Target, small ribosomal subunit protein uS11 from Korarchaeum cryptofilum: MSTERKGKIGVAHIYSSFNDTIVHITDITGAETLARYSGGMFVDADRLEGSPYAALKAAMAAAKEAQRKGITHLIVKVRAPGGIKSRIPGPGATAAIRGLSRSQLTLIRVEDVTPIPHDGCRRPHGRRGRRV

Starting antibody Fv, with heavy (HC) and light (LC) chains each numbered sequentially: VH: EVQLVQSGAEVKKPGESLKISCKGSGYTFTKYFIGWVRQMPGKGLEWMGIIDPKGGSTRYSPSFQGQVTISADKSISTAYLQWSSLKASDTAMYYCARGLIPTKSGNSLAYWGQGTLVTVSS VL: QSVLTQPPSVSGAPGQRVTISCTGSSSNIGAGNNVHWYQQLPGTAPKLLIYGNNKRPSGVPDRFSGSKSGTSASLAITGLQSEDEADYYCQSYDLSLEAGVFGGGTKLTVL

This is the structural model for those sequences.
Amino acid sequence: MSTERKGKIGVAHIYSSFNDTIVHITDITGAETLARYSGGMFVDADRLEGSPYAALKAAMAAAKEAQRKGITHLIVKVRAPGGIKSRIPGPGATAAIRGLSRSQLTLIRVEDVTPIPHDGCRRPHGRRGRRV
Amino acid sequence: EVQLVQSGAEVKKPGESLKISCKGSGYTFTKYFIGWVRQMPGKGLEWMGIIDPKGGSTRYSPSFQGQVTISADKSISTAYLQWSSLKASDTAMYYCARGLIPTKSGNSLAYWGQGTLVTVSS
Amino acid sequence: QSVLTQPPSVSGAPGQRVTISCTGSSSNIGAGNNVHWYQQLPGTAPKLLIYGNNKRPSGVPDRFSGSKSGTSASLAITGLQSEDEADYYCQSYDLSLEAGVFGGGTKLTVL
């Protein structure tokens, strides 16, 4: 899948937790890995692996490798650990986005794709039907 | 049992290419980084670089950046160290090693291959 | 010159305690990065002895212990035995080099 002469679009999947940040760049379909770096590749202490520094370095390395493979534009998808109250990406996610922005790649958009908790306890409006 | 089995000793001349291998078994190859370590005759250990076999991402020590290529073929659970043009100063023992903890690069090297002796002489 | 400095050699008699120092800098040990220790018996591959500053892998006797303070780390061996005669290396990660680094190694002689 490619738009070779027009500029090639990739997807940057950022997973950010307290323990690590992973920057995974794929083709537009998500099927082919173009680069994958974790914060742990840039530090060697448990408390540092989820740090903004480690995340920044991982994102910069991933962007550089994706650029070498012809990527010119990125759609960024950020995933926090989950849970309704924990939808805010960790500090590593912000640093990773900043690292991608320092590359020559153009960030098309940033999407929050954090999974909604699997409790089908989405409250349908019918639950307010206790009034009904 | 976790094992790393390296390819056999090599005797080469300056200018020749070489690719040595490190085959992992007894674990999920793509879950752990593989590092390469050089030991020149009578000298200490030198950290060369690591690879994440899942995506092929690498990190090199500055001394080795551009001097060697680290790669992996995850379909056969094998990591490689490769020179395009050997020098006499490349004469050394080369070890591959697997990290102790999954997905953590730069951590301790828990499992070591037996080493591959590379001799480069005219 | 090694990024991490170790004494070239240490010696001790059987049953005694010896220590091996590993001195780094603010860019490695001083940055909070872990220190790992390896034992290399003559003619063999290195073996992980201590990881994460002070943890022993399964099978390593408790007479081997590690510690870290400031920019330095130390490996202690108590109850010294003749089979402990080997080379010992410390390892950390250096943020400036963005790479793992080893000490120069210490040859332990059992008298």
């Amino acid at each position: 899948m490619s738009t070779e002469r027009k500029g090639k679009i990739g997807v940057a999947h950022i997973y950010s937790s307290f323990n690590d940040t992973i920057v995974h760049i794929t083709d537009i379909t998500g099927a082919e890995t173009l680069a994958r770096y974790s914060g742990g590749m840039f530090v060697d202490a448990d408390r540092l692996e989820g740090s903004p520094y480690a995340a920044l370095k991982a994102a910069m390395a991933a962007a550089k490798e994706a650029q070498r493979k012809g990527i010119t534009h990125l759609i960024v998808k950020v995933r926090a650990p989950g849970g309704i109250k924990s939808r805010i990406p960790g500090p590593g996610a912000t640093a990773a986005i900043r690292g991608l922005s320092r590359s020559q790649l153009t960030l098309i958009r940033v999407e929050d794709v954090t999974p909604i908790p699997h409790d089908g306890c989405r409250r349908p409006h019918g639950r307010r039907g206790r009034r009904v | 049992e976790v094992q790393l089995v390296q390819s056999g000793a090599e005797v080469k001349k300056p200018g020749e290419s070489l690719k040595i291998s490190c085959k992992g078994s007894g674990y999920t190859f793509t879950k752990y980084f593989i590092g390469w370590v050089r030991q020149m005759p009578g000298k200490g250990l030198e950290w060369m670089g690591i690879i994440d076999p899942k995506g092929g991402s690498t990190r090199y020590s500055p001394s080795f950046q551009g001097q060697v290529t680290i790669s992996a073929d995850k379909s056969i659970s094998t990591a490689y160290l490769q020179w395009s043009s050997l020098k006499a100063s490349d004469t050394a023992m080369y070890y591959c090693a697997r990290g102790l903890i999954p997905t953590k690069s730069g951590n301790s090297l828990a499992y070591w291959g037996q080493g591959t002796l590379v001799t480069v002489s005219s | 010159q090694s990024v991490l400095t170790q004494p070239p050699s240490v010696s001790g008699a059987p049953g005694q305690r010896v220590t091996i120092s590993c001195t780094g800098s603010s860019s490695n040990i001083g940055a909070g990065n872990n220190v790992h220790w390896y034992q290399q018996l003559p003619g063999t591959a290195p073996k992980l002895l201590i990881y994460g500053n002070n943890k022993r892998p399964s099978g390593v006797p408790d007479r081997f212990s590690g510690s870290k303070s400031g920019t330095s780390a130390s490996l202690a061996i108590t109850g010294l035995q003749s089979e402990d005669e080997a080379d010992y290396y410390c390892q950390s990660y250096d943020l400036s080099l963005e790479a793992g680094v080893f000490g120069g190694g210490t040859k332990l002689t059992v008298l």

All structures and binding outcomes here are computed predictions, not measurements.

## Variant 1

Changing HC phenylalanine 33 to tyrosine, HC serine 57 to methionine and LC glycine 32 to leucine leaves predicted binding equally poor. Neither design docks reliably, so there are no contacts to compare. The starting design remains the template, the best so far and the basis of the next variant.

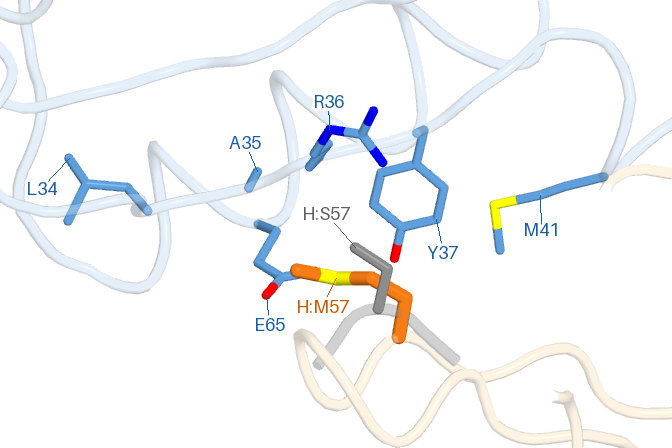
HC serine 57 to methionine near target Arg36, Tyr37 and Glu65, with the old side chain gray, the new one orange and target residues blue. Each close-up shows one of several predicted models, with close polar atoms joined by dashes; the text goes by what most predictions agree on, which may be fewer bonds.

## Variant 2

HC phenylalanine 33 to histidine, HC glycine 106 to histidine and LC glutamate 98 to leucine make no difference by the score. The antibody's placement on the target stays uncertain.

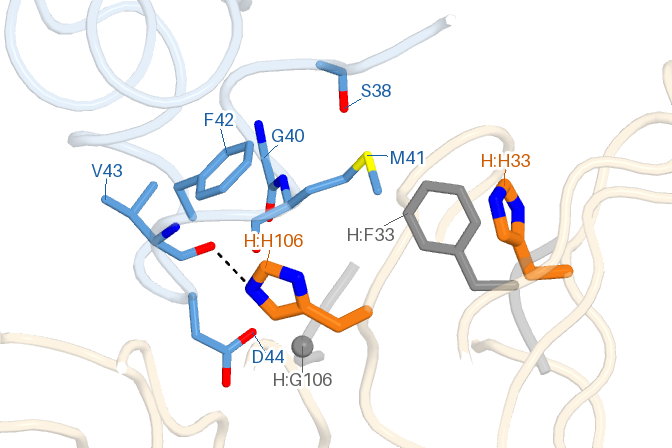
HC glycine 106 and phenylalanine 33 to histidine, near target Met41, Phe42 and Asp44.

## Variant 3

HC asparagine 107 to tyrosine, LC asparagine 33 to tryptophan and LC glutamate 98 to tryptophan give a predicted binder just as poor as the template. These large aromatics produce no convincing binding mode and are dropped.

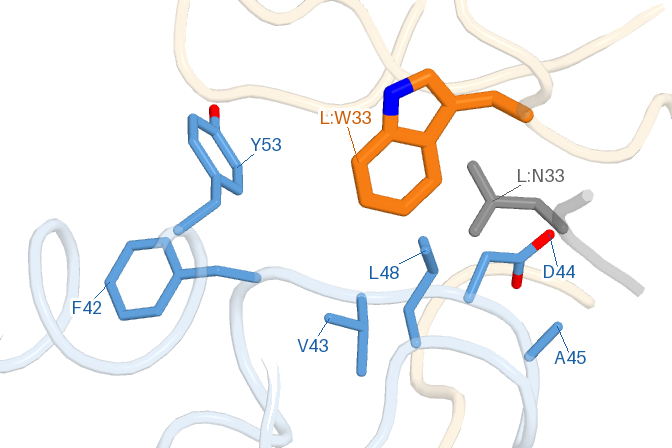
LC asparagine 33 to tryptophan, near target Phe42, Asp44 and Tyr53.

## Variant 4

HC leucine 100 to arginine, LC tyrosine 93 to phenylalanine and LC leucine 95 to isoleucine are predicted to boost binding greatly. A credible complex now appears, with LC Phe93 in CDR-L3 resting against target Met41, Phe42, Val43 and Asp44. LC Ile95 only grazes target Phe42 and Tyr53, and HC Arg100 has no consistent partner.

Losing the tyrosine hydroxyl may suit this largely hydrophobic stretch, but no substitution is tested alone. This variant becomes the template.

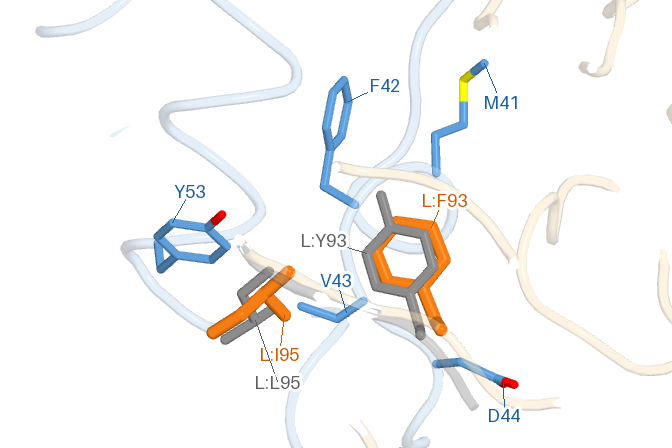
LC tyrosine 93 to phenylalanine and leucine 95 to isoleucine, with target Met41 through Asp44 and Tyr53.

## Variant 5

With HC aspartate 52 to glutamate, HC threonine 58 to valine and LC histidine 36 to tyrosine, the design is probably inferior by the score. HC Glu52 keeps the salt bridge to target Arg36, LC Tyr36 keeps the hydrogen bond to target Asp44, and HC position 58 still just brushes target Tyr37. Packing shifts, with LC Asn34 no longer resting on target Asp44, but the contacts offer no clear explanation. The template stands.

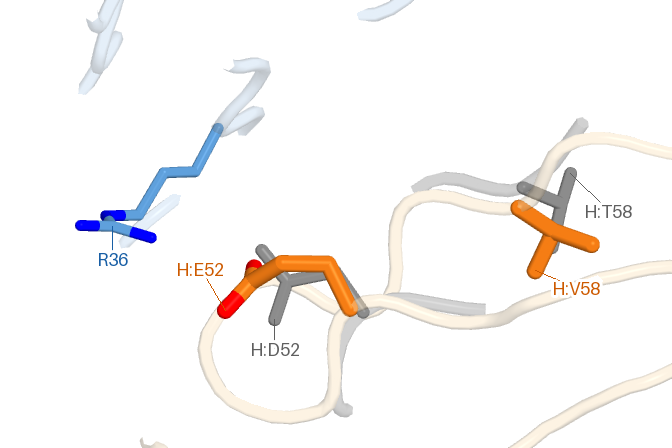
HC aspartate 52 to glutamate and threonine 58 to valine, with target Arg36.

## Variant 6

HC lysine 54 to phenylalanine, LC phenylalanine 93 to asparagine and LC glycine 100 to arginine yield a better predicted binder. In CDR-H2, HC Lys54 holds a positive charge close to target Arg36, whereas the phenylalanine lies against target Thr33 and Arg36, plausibly relieving repulsion. In CDR-L3, LC Asn93 trades broad packing for a hydrogen bond to the target Phe42 backbone, and LC Arg100 bonds to the target Gly40 backbone where glycine has no steady contact.

HC Thr58 also gains a backbone hydrogen bond to target Tyr37, while HC Lys104 loses salt bridges to target Asp46 and Glu49. All three substitutions carry forward.

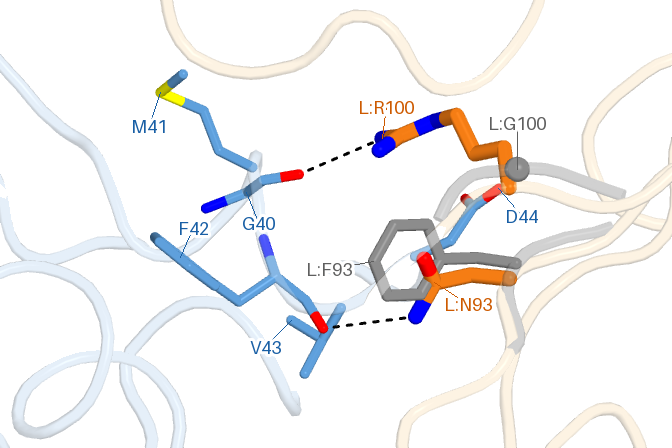
LC phenylalanine 93 to asparagine and glycine 100 to arginine, with target Gly40 through Asp44.

## Variant 7

Predicted binding after HC phenylalanine 54 to glutamate and HC serine 108 to aspartate is about the same. HC Glu54 retains the packing against target Thr33 and Arg36 and adds a hydrogen bond to that threonine, while HC Asp108, like the serine, has no lasting contact. An aromatic ring therefore seems dispensable at HC position 54. The template is kept.

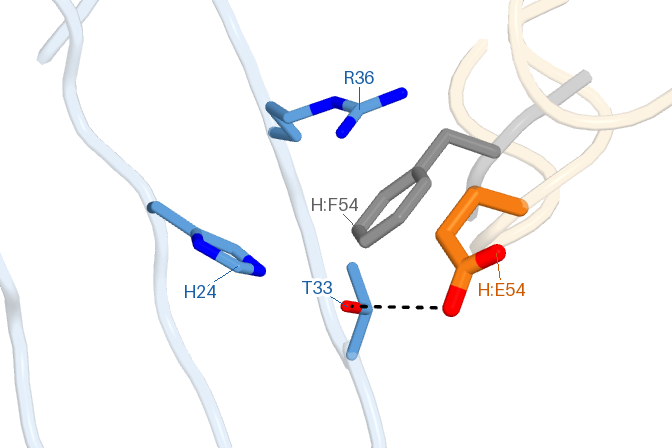
HC phenylalanine 54 to glutamate, with target His24, Thr33 and Arg36.

## Variant 8

HC serine 57 to tryptophan, HC asparagine 107 to phenylalanine and LC histidine 36 to arginine are predicted to diminish binding sharply. In the template, HC Ser57 sits against target Tyr37 and hydrogen bonds to target Glu65 and the target Arg36 backbone. HC Asn107 and LC His36 both hydrogen bond to target Asp44. The variant no longer docks reliably, perhaps because bulkier side chains cannot fit these polar sites.

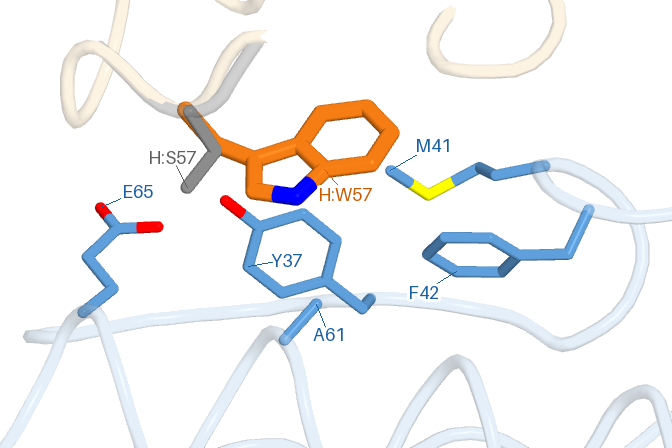
HC serine 57 to tryptophan near target Tyr37, Met41 and Glu65, with the old binder overlaid on the new pose.

## Variant 9

With LC asparagine 33 to glutamine and LC isoleucine 95 to leucine, the antibody is predicted to bind more tightly. LC Gln33 in CDR-L1 keeps the hydrogen bond to the target Asp44 backbone but loses the packing there, and LC Leu95 touches target Tyr53 more lightly than isoleucine does. Neighboring LC Asn34 gains a hydrogen bond to target Asp44, which may outweigh the lost packing. This is the new template.

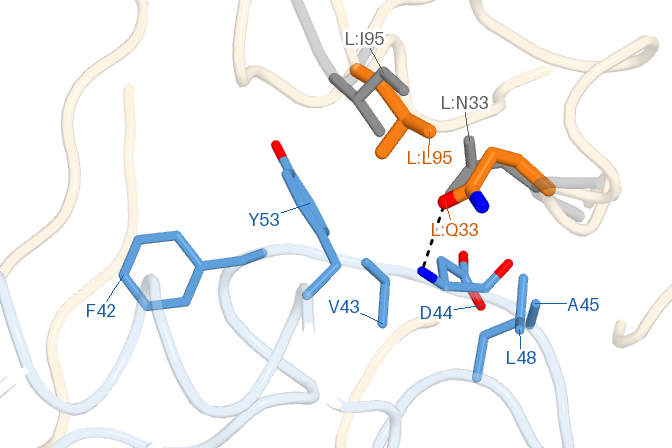
LC asparagine 33 to glutamine and isoleucine 95 to leucine, with target Phe42, Val43, Asp44 and Tyr53.

## Variant 10

HC asparagine 107 to arginine and LC glutamine 33 to lysine make a far poorer predicted binder. Both template residues hydrogen bond to target Asp44, and the variant has no dependable placement. Positive charges might seem suited to an aspartate, but this site appears to prefer the fit of neutral amides.

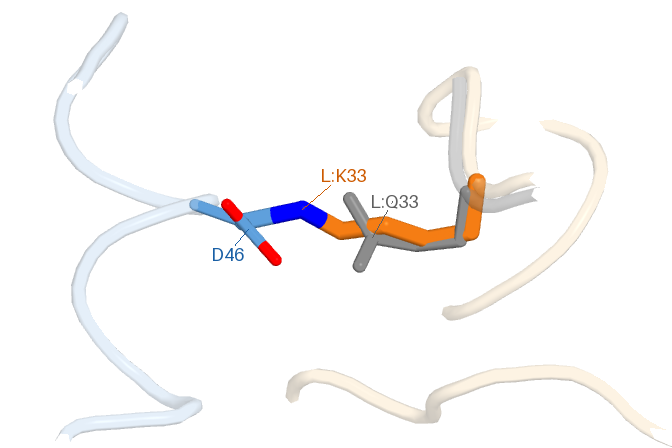
LC glutamine 33 to lysine near target Asp46, with the old binder overlaid on the new pose.

## Variant 11

The combination of LC glutamine 33 to asparagine, LC asparagine 34 to arginine and LC leucine 95 to isoleucine is inferior by the score. LC Arg34 replaces a side-chain hydrogen bond to target Asp44 with salt bridges to target Asp44, Asp46 and Glu49. LC Asn33 keeps the bond to the target backbone, and LC Ile95 presses against target Val43 and Tyr53.

The added contacts do not explain the decline. Because the variant also undoes variant 9, the arginine cannot be blamed on its own.

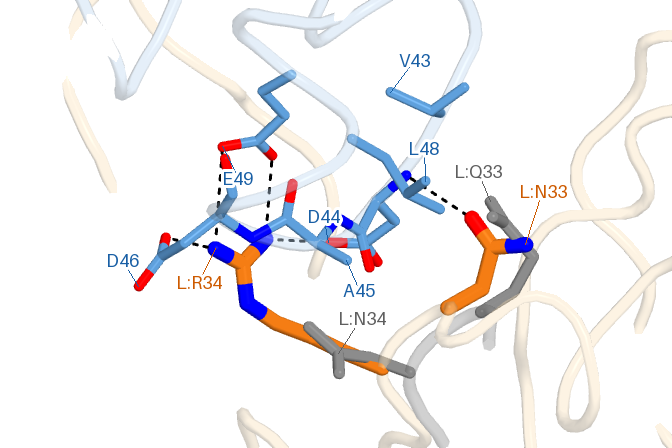
LC asparagine 34 to arginine and glutamine 33 to asparagine, with target Asp44, Asp46 and Glu49.

## Variant 12

After HC phenylalanine 54 to leucine, HC threonine 103 to serine and LC asparagine 93 to phenylalanine, the design is predicted to bind more weakly. HC Leu54 keeps the same packing partners, and HC Ser103 adds a backbone hydrogen bond to target Ser38. LC Phe93 regains broad packing but gives up the bond to the target Phe42 backbone. Hydrogen bonds from HC Thr58 to target Tyr37 and HC Asn107 to target Asp44 also vanish, and these polar losses may matter more than the gains.

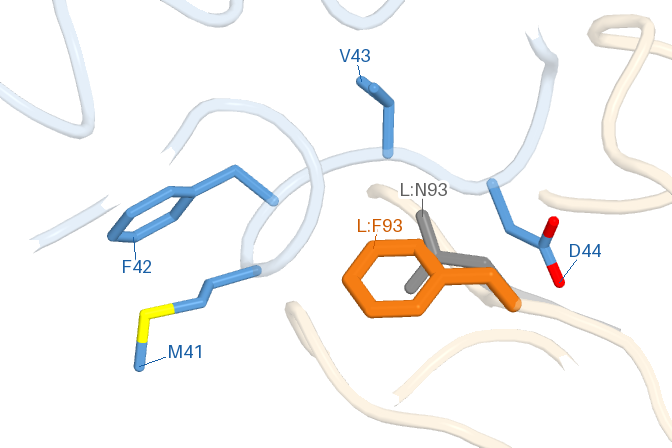
LC asparagine 93 to phenylalanine, with target Met41 through Asp44.

## Variant 13

HC aspartate 52 to tyrosine, HC phenylalanine 54 to glutamine and HC threonine 103 to aspartate leave the design far inferior by the score. HC Tyr52 lies against target Met41 instead of forming a salt bridge with target Arg36, and HC Gln54 merely skims target Thr33. HC Ser57 and Thr58 lose their backbone-mediated bonds to target Arg36 and Tyr37.

HC Asp103 forms its own salt bridge to target Arg36, which suggests that pairing this charge from CDR-H3 cannot replace the CDR-H2 contacts.

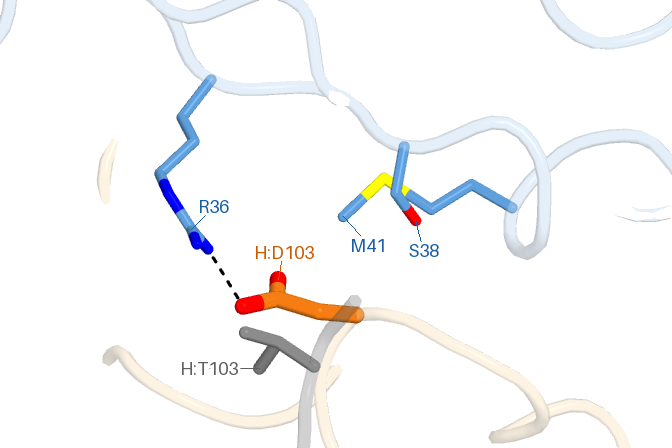
HC threonine 103 to aspartate, with target Arg36, Ser38 and Met41.

## Variant 14

HC phenylalanine 54 to glutamate together with LC glutamate 98 to glycine is predicted to diminish binding. HC Glu54 still lies against target Arg36 but leaves target Thr33, and LC Gly98 loses the salt bridge to target Lys57. Since HC Glu54 is tolerated in variant 7, albeit in a different background, the missing salt bridge is the likelier cause.

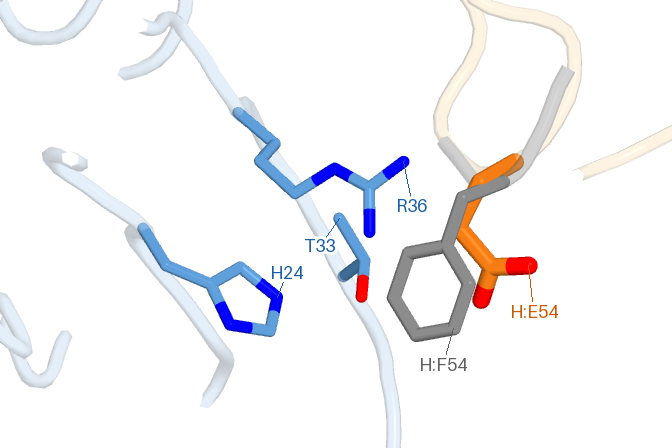
HC phenylalanine 54 to glutamate, beside target His24, Thr33 and Arg36.

## Variant 15

Carrying HC phenylalanine 54 to lysine and HC serine 57 to lysine, the antibody is predicted to bind far more weakly. No reliable complex forms. The substitutions remove the ring that rests on target Thr33 and Arg36 and the serine that bonds to target Arg36 and Glu65. Both crowding and repulsion from that arginine could contribute.

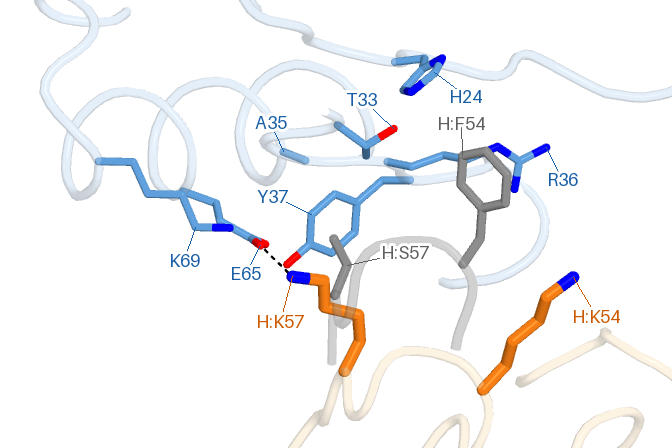
HC serine 57 and phenylalanine 54 to lysine, near target Thr33, Arg36, Tyr37 and Glu65.

## What the target wants

The best design is variant 9, a far better predicted binder than the start, with an interface modelled at moderate confidence: VH: EVQLVQSGAEVKKPGESLKISCKGSGYTFTKYFIGWVRQMPGKGLEWMGIIDPFGGSTRYSPSFQGQVTISADKSISTAYLQWSSLKASDTAMYYCARGRIPTKSGNSLAYWGQGTLVTVSS VL: QSVLTQPPSVSGAPGQRVTISCTGSSSNIGAGQNVHWYQQLPGTAPKLLIYGNNKRPSGVPDRFSGSKSGTSASLAITGLQSEDEADYYCQSNDLSLEARVFGGGTKLTVL

It carries HC lysine 54 to phenylalanine, HC leucine 100 to arginine, LC asparagine 33 to glutamine, LC tyrosine 93 to asparagine and LC glycine 100 to arginine.

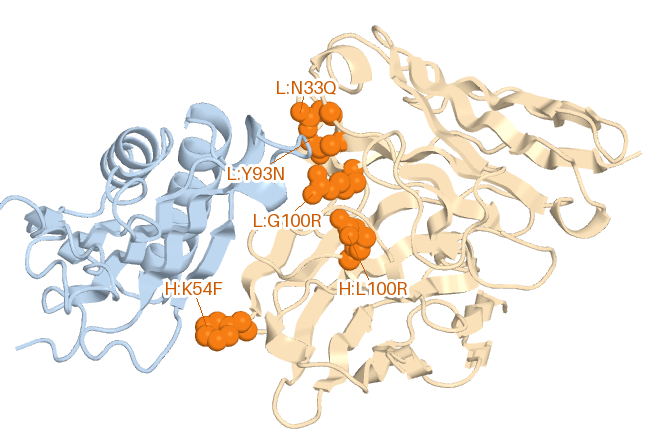
The final complex, with the target pale blue, the binder pale orange and side chains that differ from the start as orange spheres.

Around target Arg36 and Tyr37, the predictions favor an acid at HC 52, a packing residue without positive charge at HC 54, such as phenylalanine, and a small hydrogen-bonding serine at HC 57. HC Phe33, Ile50 and Arg59 supply packing against target Met41.

At target Asp44, they favor neutral hydrogen-bonding side chains: HC Asn107 and LC Gln33, Asn34 and His36. They also favor donors for the target Phe42 and Gly40 backbone, supplied by LC Asn93 and Arg100, and an acid at LC 98 for target Lys57.

Although every substitution is tested in combination, the predictions argue against positive charge in CDR-H2 beside target Arg36, bulky replacements for HC Ser57 or Asn107, and trading established hydrogen bonds for extra packing or salt bridges.